User: A tyrosine sits in a target loop, beside a sheet bearing several glutamates. The target is the [ribosomal protein bS18]-alanine N-acetyltransferase from Ezakiella, and the binder is a 93-residue minibinder.

Target: MNLRTLEKNDVHWVGKIASEIFHTDDVESFFKNENYKIIGIENVAFAIFQFVAGEAEIIYIAVRDEFRRQGIGGKMLEYFIENFKPESIFLEVRDSNINAQKMYKKYNFKNIGMRKGYYEGGENALLMEWKIC

Starting binder: MKVKVKNIEELAEFFKELLEALAKHEDDFELDKKKKKGLKALLARAAEDEEIFEILEEAFEEAVEEFGAELEPRESFRLLRTFLRKWKALRKQ

Predicted structure:
Amino acid sequence: MNLRTLEKNDVHWVGKIASEIFHTDDVESFFKNENYKIIGIENVAFAIFQFVAGEAEIIYIAVRDEFRRQGIGGKMLEYFIENFKPESIFLEVRDSNINAQKMYKKYNFKNIGMRKGYYEGGENALLMEWKIC
Amino acid sequence: MKVKVKNIEELAEFFKELLEALAKHEDDFELDKKKKKGLKALLARAAEDEEIFEILEEAFEEAVEEFGAELEPRESFRLLRTFLRKWKALRKQ
């Protein structure tokens, strides 16, 4: 499996995964905007980062169900840090998403805050950040 | 969305309304306080410096184009962060 920076001809398979996991297939706009970097493993996983002025934010990070628990999410974080050299990476994650939170903590993300009642149904979002030190 | 502001008063009103809509989702963590203070200071500088306002106008136009007309709370916070990041990038030109 080859982890790489994605380009416009990857839109179709990225859109398919996004539809399956996030119920949205509108990812084409991110490929058209230079402020976004998109990485992934073809038909397996992708991540979309906003990256402006050295500051990054995870917009989407997705691994198809049959490929989960193989460290692919973490490998995408490592790839982004190594290849794009951000000063920081910000994210928002559901309070209930314990597995994602554990992965982020393993990669030195720290809890920096919370958004109250952020998701439908009243669920909070945890705010986490990685910083180059 | 396609929004253009003609002056600092319109820009400040946009962000005032945005922050009011987001208030129920705020916490007392320093992150939100620092961003609100930074935004207010930036708008105050733009009120006294047309060159800064012109850069903020560009950052605002670029940021709002990424979002639809109706914003969920997550999108509204991201719009604010996107605006501030674009300001940071553009001020170095």

How do they meet?

Reply: Every structure and outcome here is computed, with nothing measured in an assay. That tyrosine is target Y118. The binder's fourth helix lies against it and offers arginines and a lysine to target E55, E57, E87 and E92. Binder residues between 25 and 32 meet the target's I112 to K116 stretch.

User: The first round is K33P. Binder K33, in the second helix, has no steady target contact. Is the variant a stronger predicted binder?

Reply: No, weaker. P33 makes no steady contact either. Binder E26 gains a salt bridge to target K116, but binder D27 loses target M114 and binder F29 loses target G113. Proline may distort the helix and shift the preceding loop.

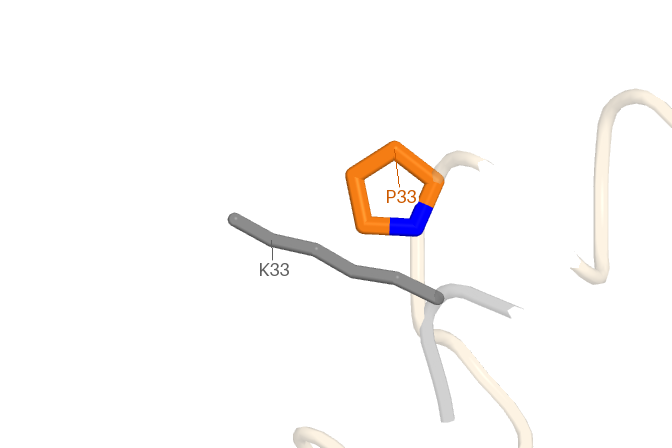
Binder K33P, with no target residue near enough to draw; close-ups show old side chains gray, new ones orange and target residues blue. Dashes in these pictures mark polar contacts in a single prediction; the discussion ignores those that don't recur across predictions.

User: Next come P73W and R85K, in the fourth helix. P73 grazes target Y118, while R85 bonds to target Q50, E55 and E57. Tell me whether predicted binding is better or worse.

Reply: Far worse, with no reliable placement. Lysine may not span arginine's partners, and tryptophan may crowd the helix start, but their effects can't be separated.

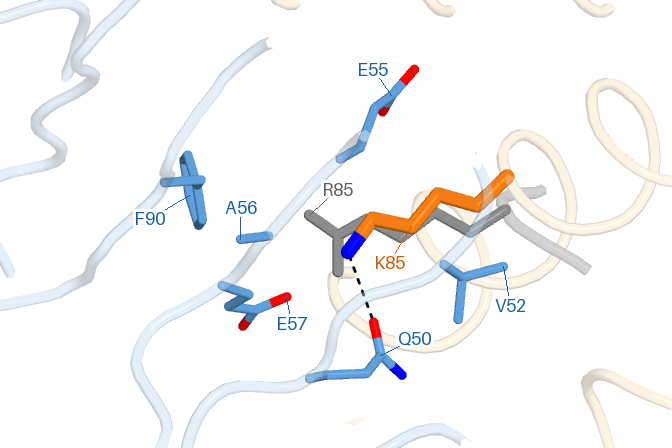
Binder R85K near target Q50, V52, E55 and E57.

User: Loop residue D27 hydrogen-bonds to target M114's backbone, and third-helix E66 to target Y36. Do D27K and E66R make a better predicted binder?

Reply: No, a much worse one, whose position is uncertain. Both reverse a charge, and either could disrupt those bonds.

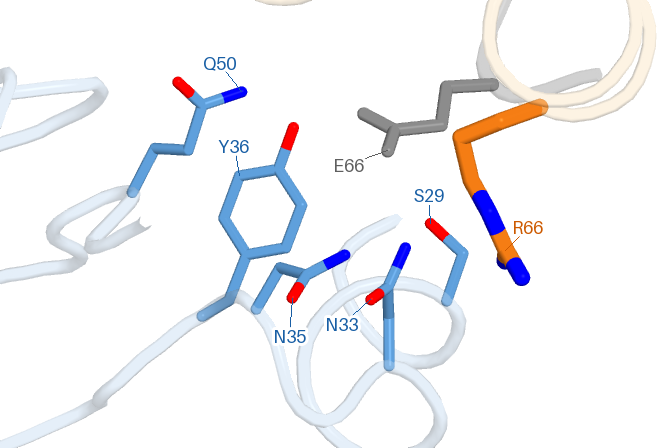
Binder E66R, overlaid on the earlier pose, near target N33, N35 and Y36.

User: In the fourth helix, K86 brushes target N35 and V52, and K92 has no lasting contact. Is the K86Y, K92R variant predicted to be stronger?

Reply: No, far weaker, without a dependable pose. Such sparse contacts don't explain it.

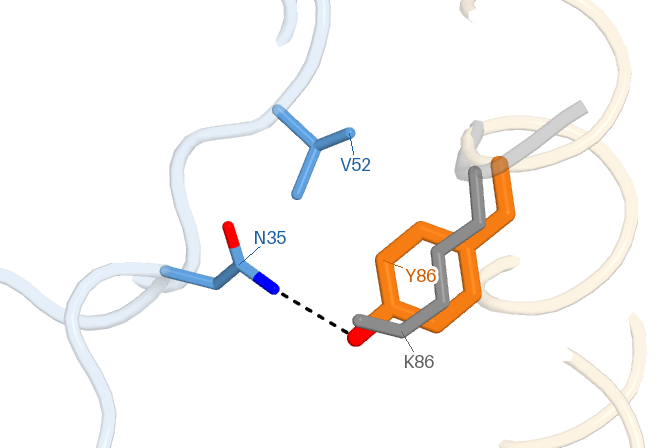
Binder K86Y beside target N35 and V52.

User: Binder R74 pairs with target E92 and lies against target Y118; binder F77 rests on target R115 and Y118. Do R74H and F77H leave predicted binding better or worse?

Reply: Much worse, and no convincing complex forms. Histidine is shorter than arginine, usually neutral, and more polar than phenylalanine, so both the salt bridge and the packing could suffer.

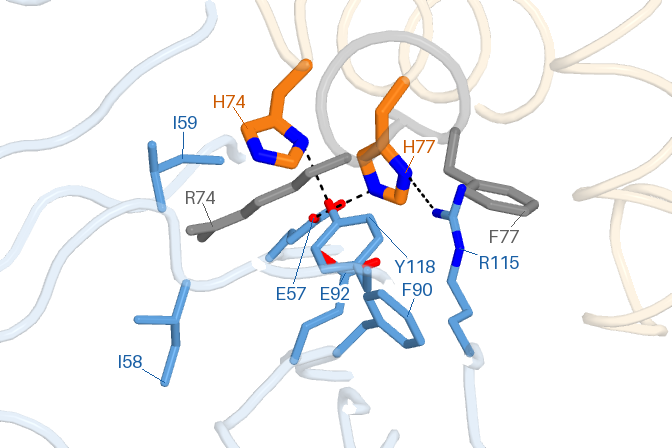
Binder R74H and F77H near target E92, R115 and Y118.

User: Binder P73 only skims target Y118. Does P73A alone improve the predicted binding?

Reply: No, it worsens greatly, and the placement becomes unreliable. So light a contact suggests another role: proline's rigid backbone may set the start of the fourth helix.

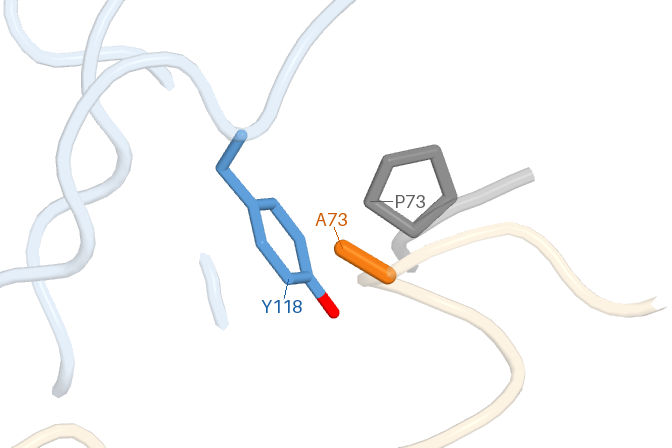
Binder P73A beside target Y118.

User: First-helix H25 hydrogen-bonds to target K116's backbone. Is H25Q a stronger predicted binder than the baseline, still the starting design?

Reply: No, weaker. Q25 hardly reaches K116, binder D27 leaves target M114, and binder L31 leaves target I112. Despite new contacts from binder E26 and F29, histidine seems to hold this segment better.

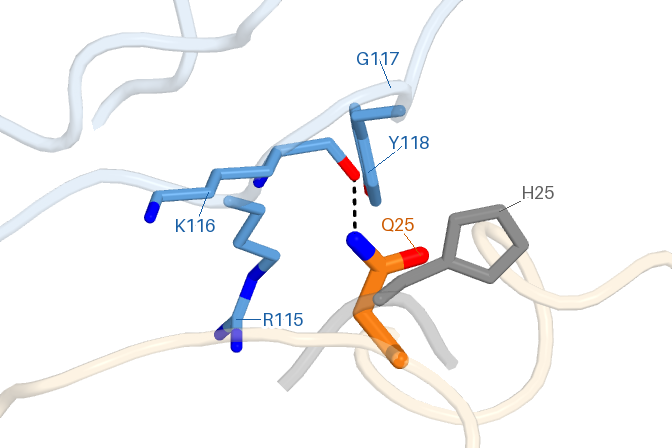
Binder H25Q near target R115, K116, G117 and Y118.

User: Loop residue F29 lies on target I112 and G113, and binder F77 on target R115 and Y118. Tell me how F29Y with F77Y is predicted to fare.

Reply: Better, and this becomes the baseline. Y29 covers target G113 and M114, while Y77 keeps the same partners. Tyrosine retains the flat ring and adds a hydroxyl, which may suit these partly polar surfaces. Neither replacement can take the credit alone.

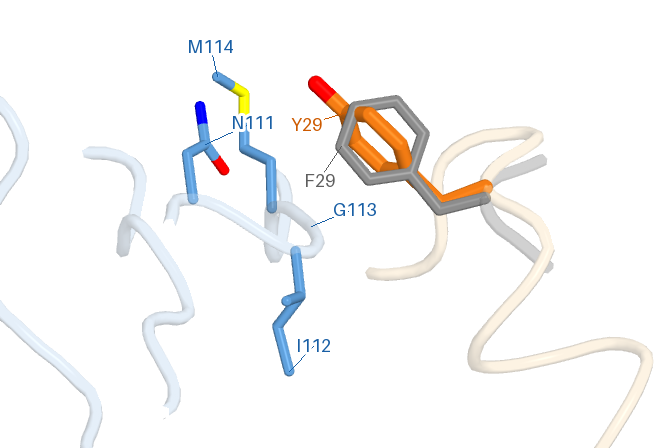
Binder F29Y near target I112, G113 and M114.

User: In this baseline, binder P73 sits against target Y118. Does P73N make a better predicted binder?

Reply: No, a far worse one, with no trustworthy pose. Asparagine, like alanine, lacks the ring that presumably fixes the backbone here.

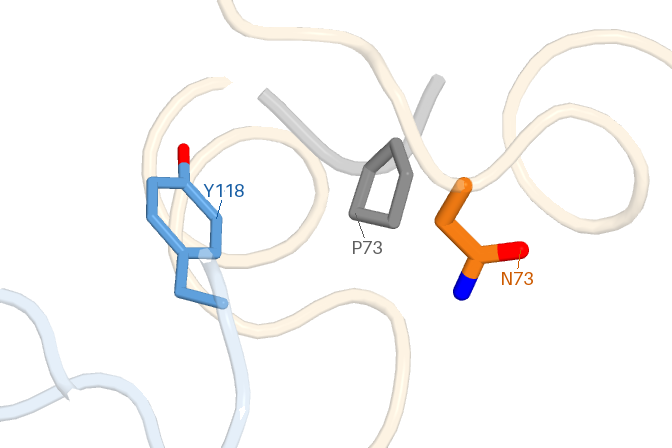
Binder P73N, overlaid on the earlier pose, beside target Y118.

User: Binder Y29 covers target G113 and M114. Is Y29V expected to bind more strongly?

Reply: No, more weakly. V29 touches target G113 and L127. Farther away, binder P73 loses target Y118, and binder R74 loses target E92 and its bond to target I59's backbone. The smaller side chain may let the whole binder shift.

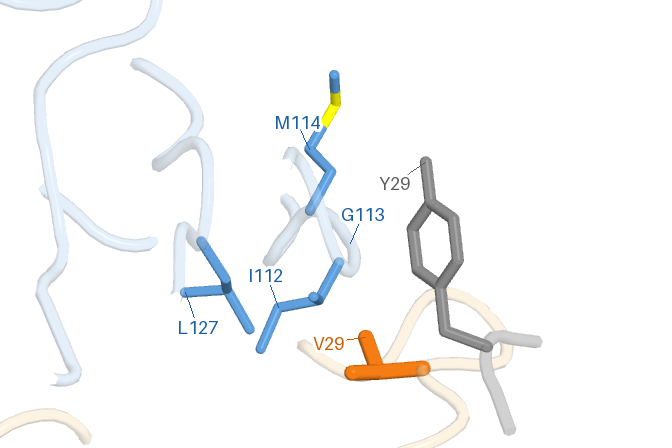
Binder Y29V near target G113, M114 and L127.

User: Take P73N with K86Y, where the proline meets target Y118 and the lysine grazes target N35 and V52. Is predicted binding better or worse?

Reply: Far worse, again without a settled position. P73N does that alone, so this says little about K86Y.

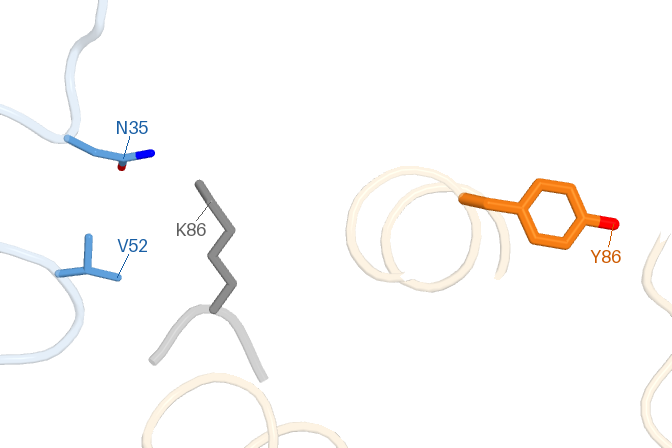
Binder K86Y, overlaid on the earlier pose, near target N35 and V52.

User: Binder K86 has just that light contact, while binder K88 bonds to target A53's backbone and pairs with target E55 and E87. Do K86R and K88R make a better predicted binder?

Reply: No, a worse one. R86 still only brushes its neighbors, and R88 keeps E55 but loses A53 and E87. Lysine's compact tip may fit there better, though the replacements aren't separated.

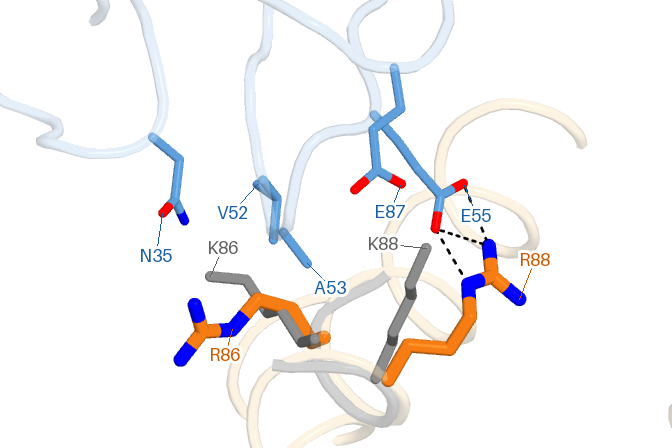
Binder K86R and K88R near target N35, V52, A53, E55 and E87.

User: Binder D27 now rests on target K116, and binder P73 on target Y118. Is the D27Y, P73Y variant a stronger predicted binder?

Reply: No, much weaker, with no credible docking. Losing the proline could suffice, leaving D27Y's effect unknown.

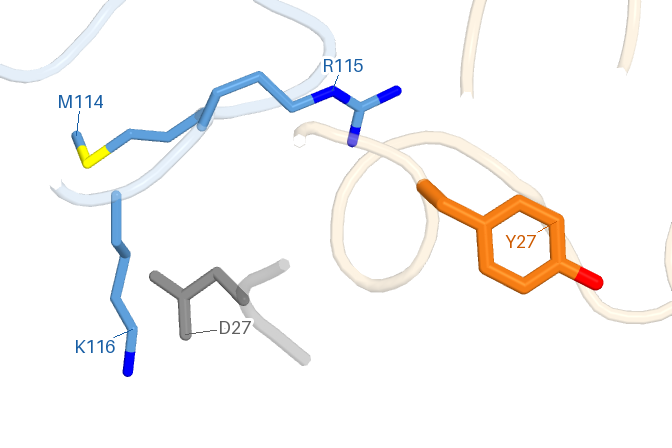
Binder D27Y, overlaid on the earlier pose, near target M114, R115 and K116.

User: Loop residue E26 hardly touches target K116, and binder P73 leans on target Y118. Tell me whether E26A with P73S is predicted to help or hurt.

Reply: It hurts greatly, leaving the arrangement uncertain. Small or large, every substitute tried for P73 accompanies this result, so E26A may be a bystander.

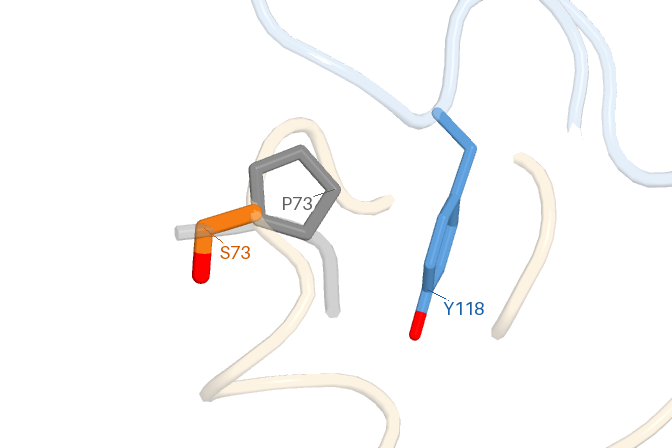
Binder P73S beside target Y118.

User: Binder Y29 lies over target G113 and M114, and binder K88 engages target A53, E55 and E87. Do Y29L and K88I improve predicted binding?

Reply: No, it is far worse. L29 barely meets its partners, I88 only grazes A53, and binder R74 loses target I59 and E92. Isoleucine cannot form salt bridges and leucine lacks a flat face, so both may contribute.

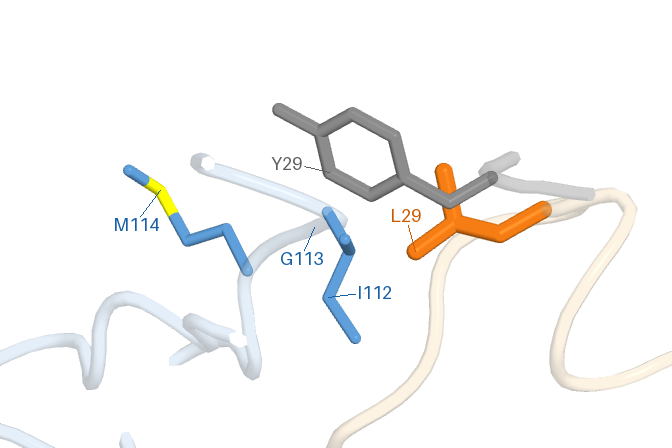
Binder Y29L near target I112, G113 and M114.

User: Binder E72, in the loop before the fourth helix, has no steady target contact. Is E72N a stronger predicted binder?

Reply: Yes, stronger, and it becomes the baseline. N72 has no steady contact either, but binder E66 gains a hydrogen bond to target N33, and binder R78 trades target E57 for a bond to target Y36. Asparagine may settle the helix start, or shedding negative charge may ease the approach to the target's glutamates.

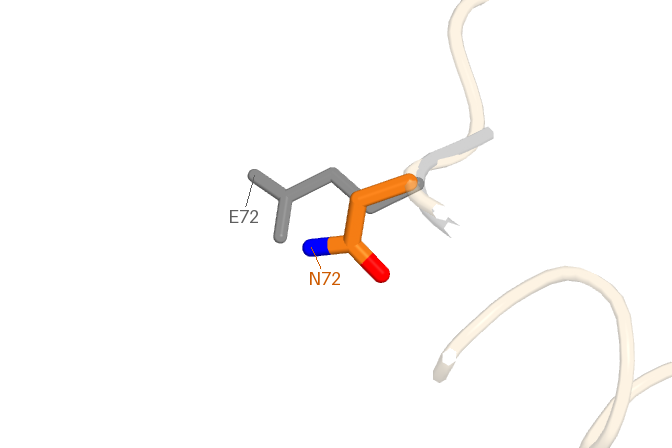
Binder E72N, with no target residue near enough to draw.

User: Binder Y77 rests on target R115 and Y118. Does Y77H leave predicted binding better or worse?

Reply: Worse. H77 touches and hydrogen-bonds to R115 but loses Y118, as does binder P73, and binder H25 loses a backbone bond to target K116. The larger ring probably spans the site better.

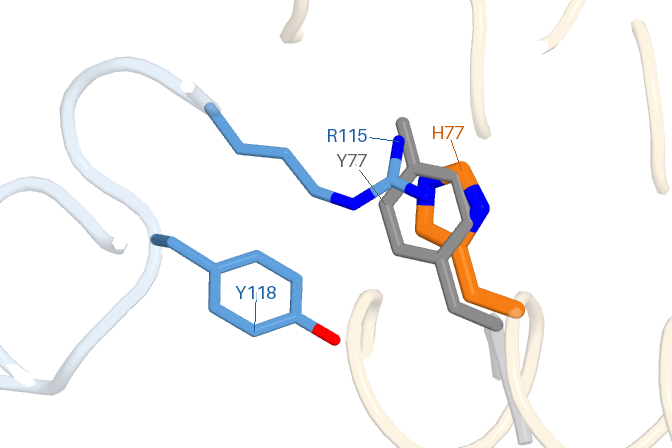
Binder Y77H near target R115 and Y118.

User: Which design is best overall?

Reply: The one carrying F29Y, E72N and F77Y. It is predicted to bind far better than the start, with a confidently modelled interface.

Final binder: MKVKVKNIEELAEFFKELLEALAKHEDDYELDKKKKKGLKALLARAAEDEEIFEILEEAFEEAVEEFGAELNPRESYRLLRTFLRKWKALRKQ

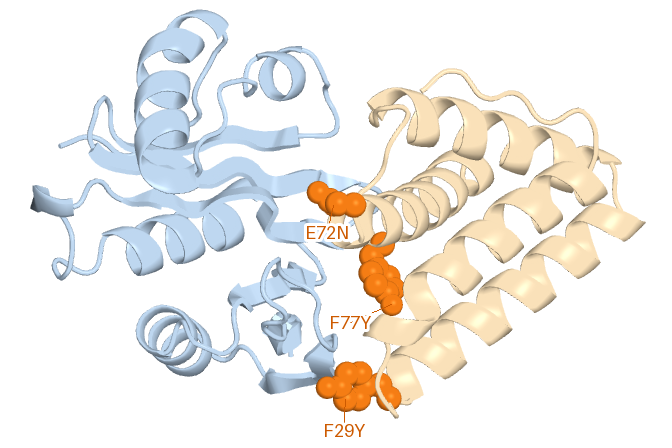
The final complex, with the target pale blue, the binder pale orange and side chains differing from the start as orange spheres.

User: What does this target want from a binder?

Reply: The predictions favor a positively charged helix against its acidic sheet: binder R74 and R81 at target E92, R81 and R85 at target E57, and R85 and K88 at target E55. That reading rests on contacts and paired replacements, as none of these is changed alone.

They also favor aromatic rings at binder 29, over target G113 and M114, and at binder 77, across target R115 and Y118, with the tyrosine pair doing best. Binder H25 holds target K116's backbone, and binder E66 bonds to target N33 and Y36. At the start of the fourth helix, they favor asparagine at 72 and, above all, proline at 73.

They disfavor replacing P73 or H25, shrinking the rings at 29 or 77, and putting proline at 33. Reversing the charges at 27 and 66 together also fares poorly, as do the paired replacements at 85 or 88, even those that keep the charge.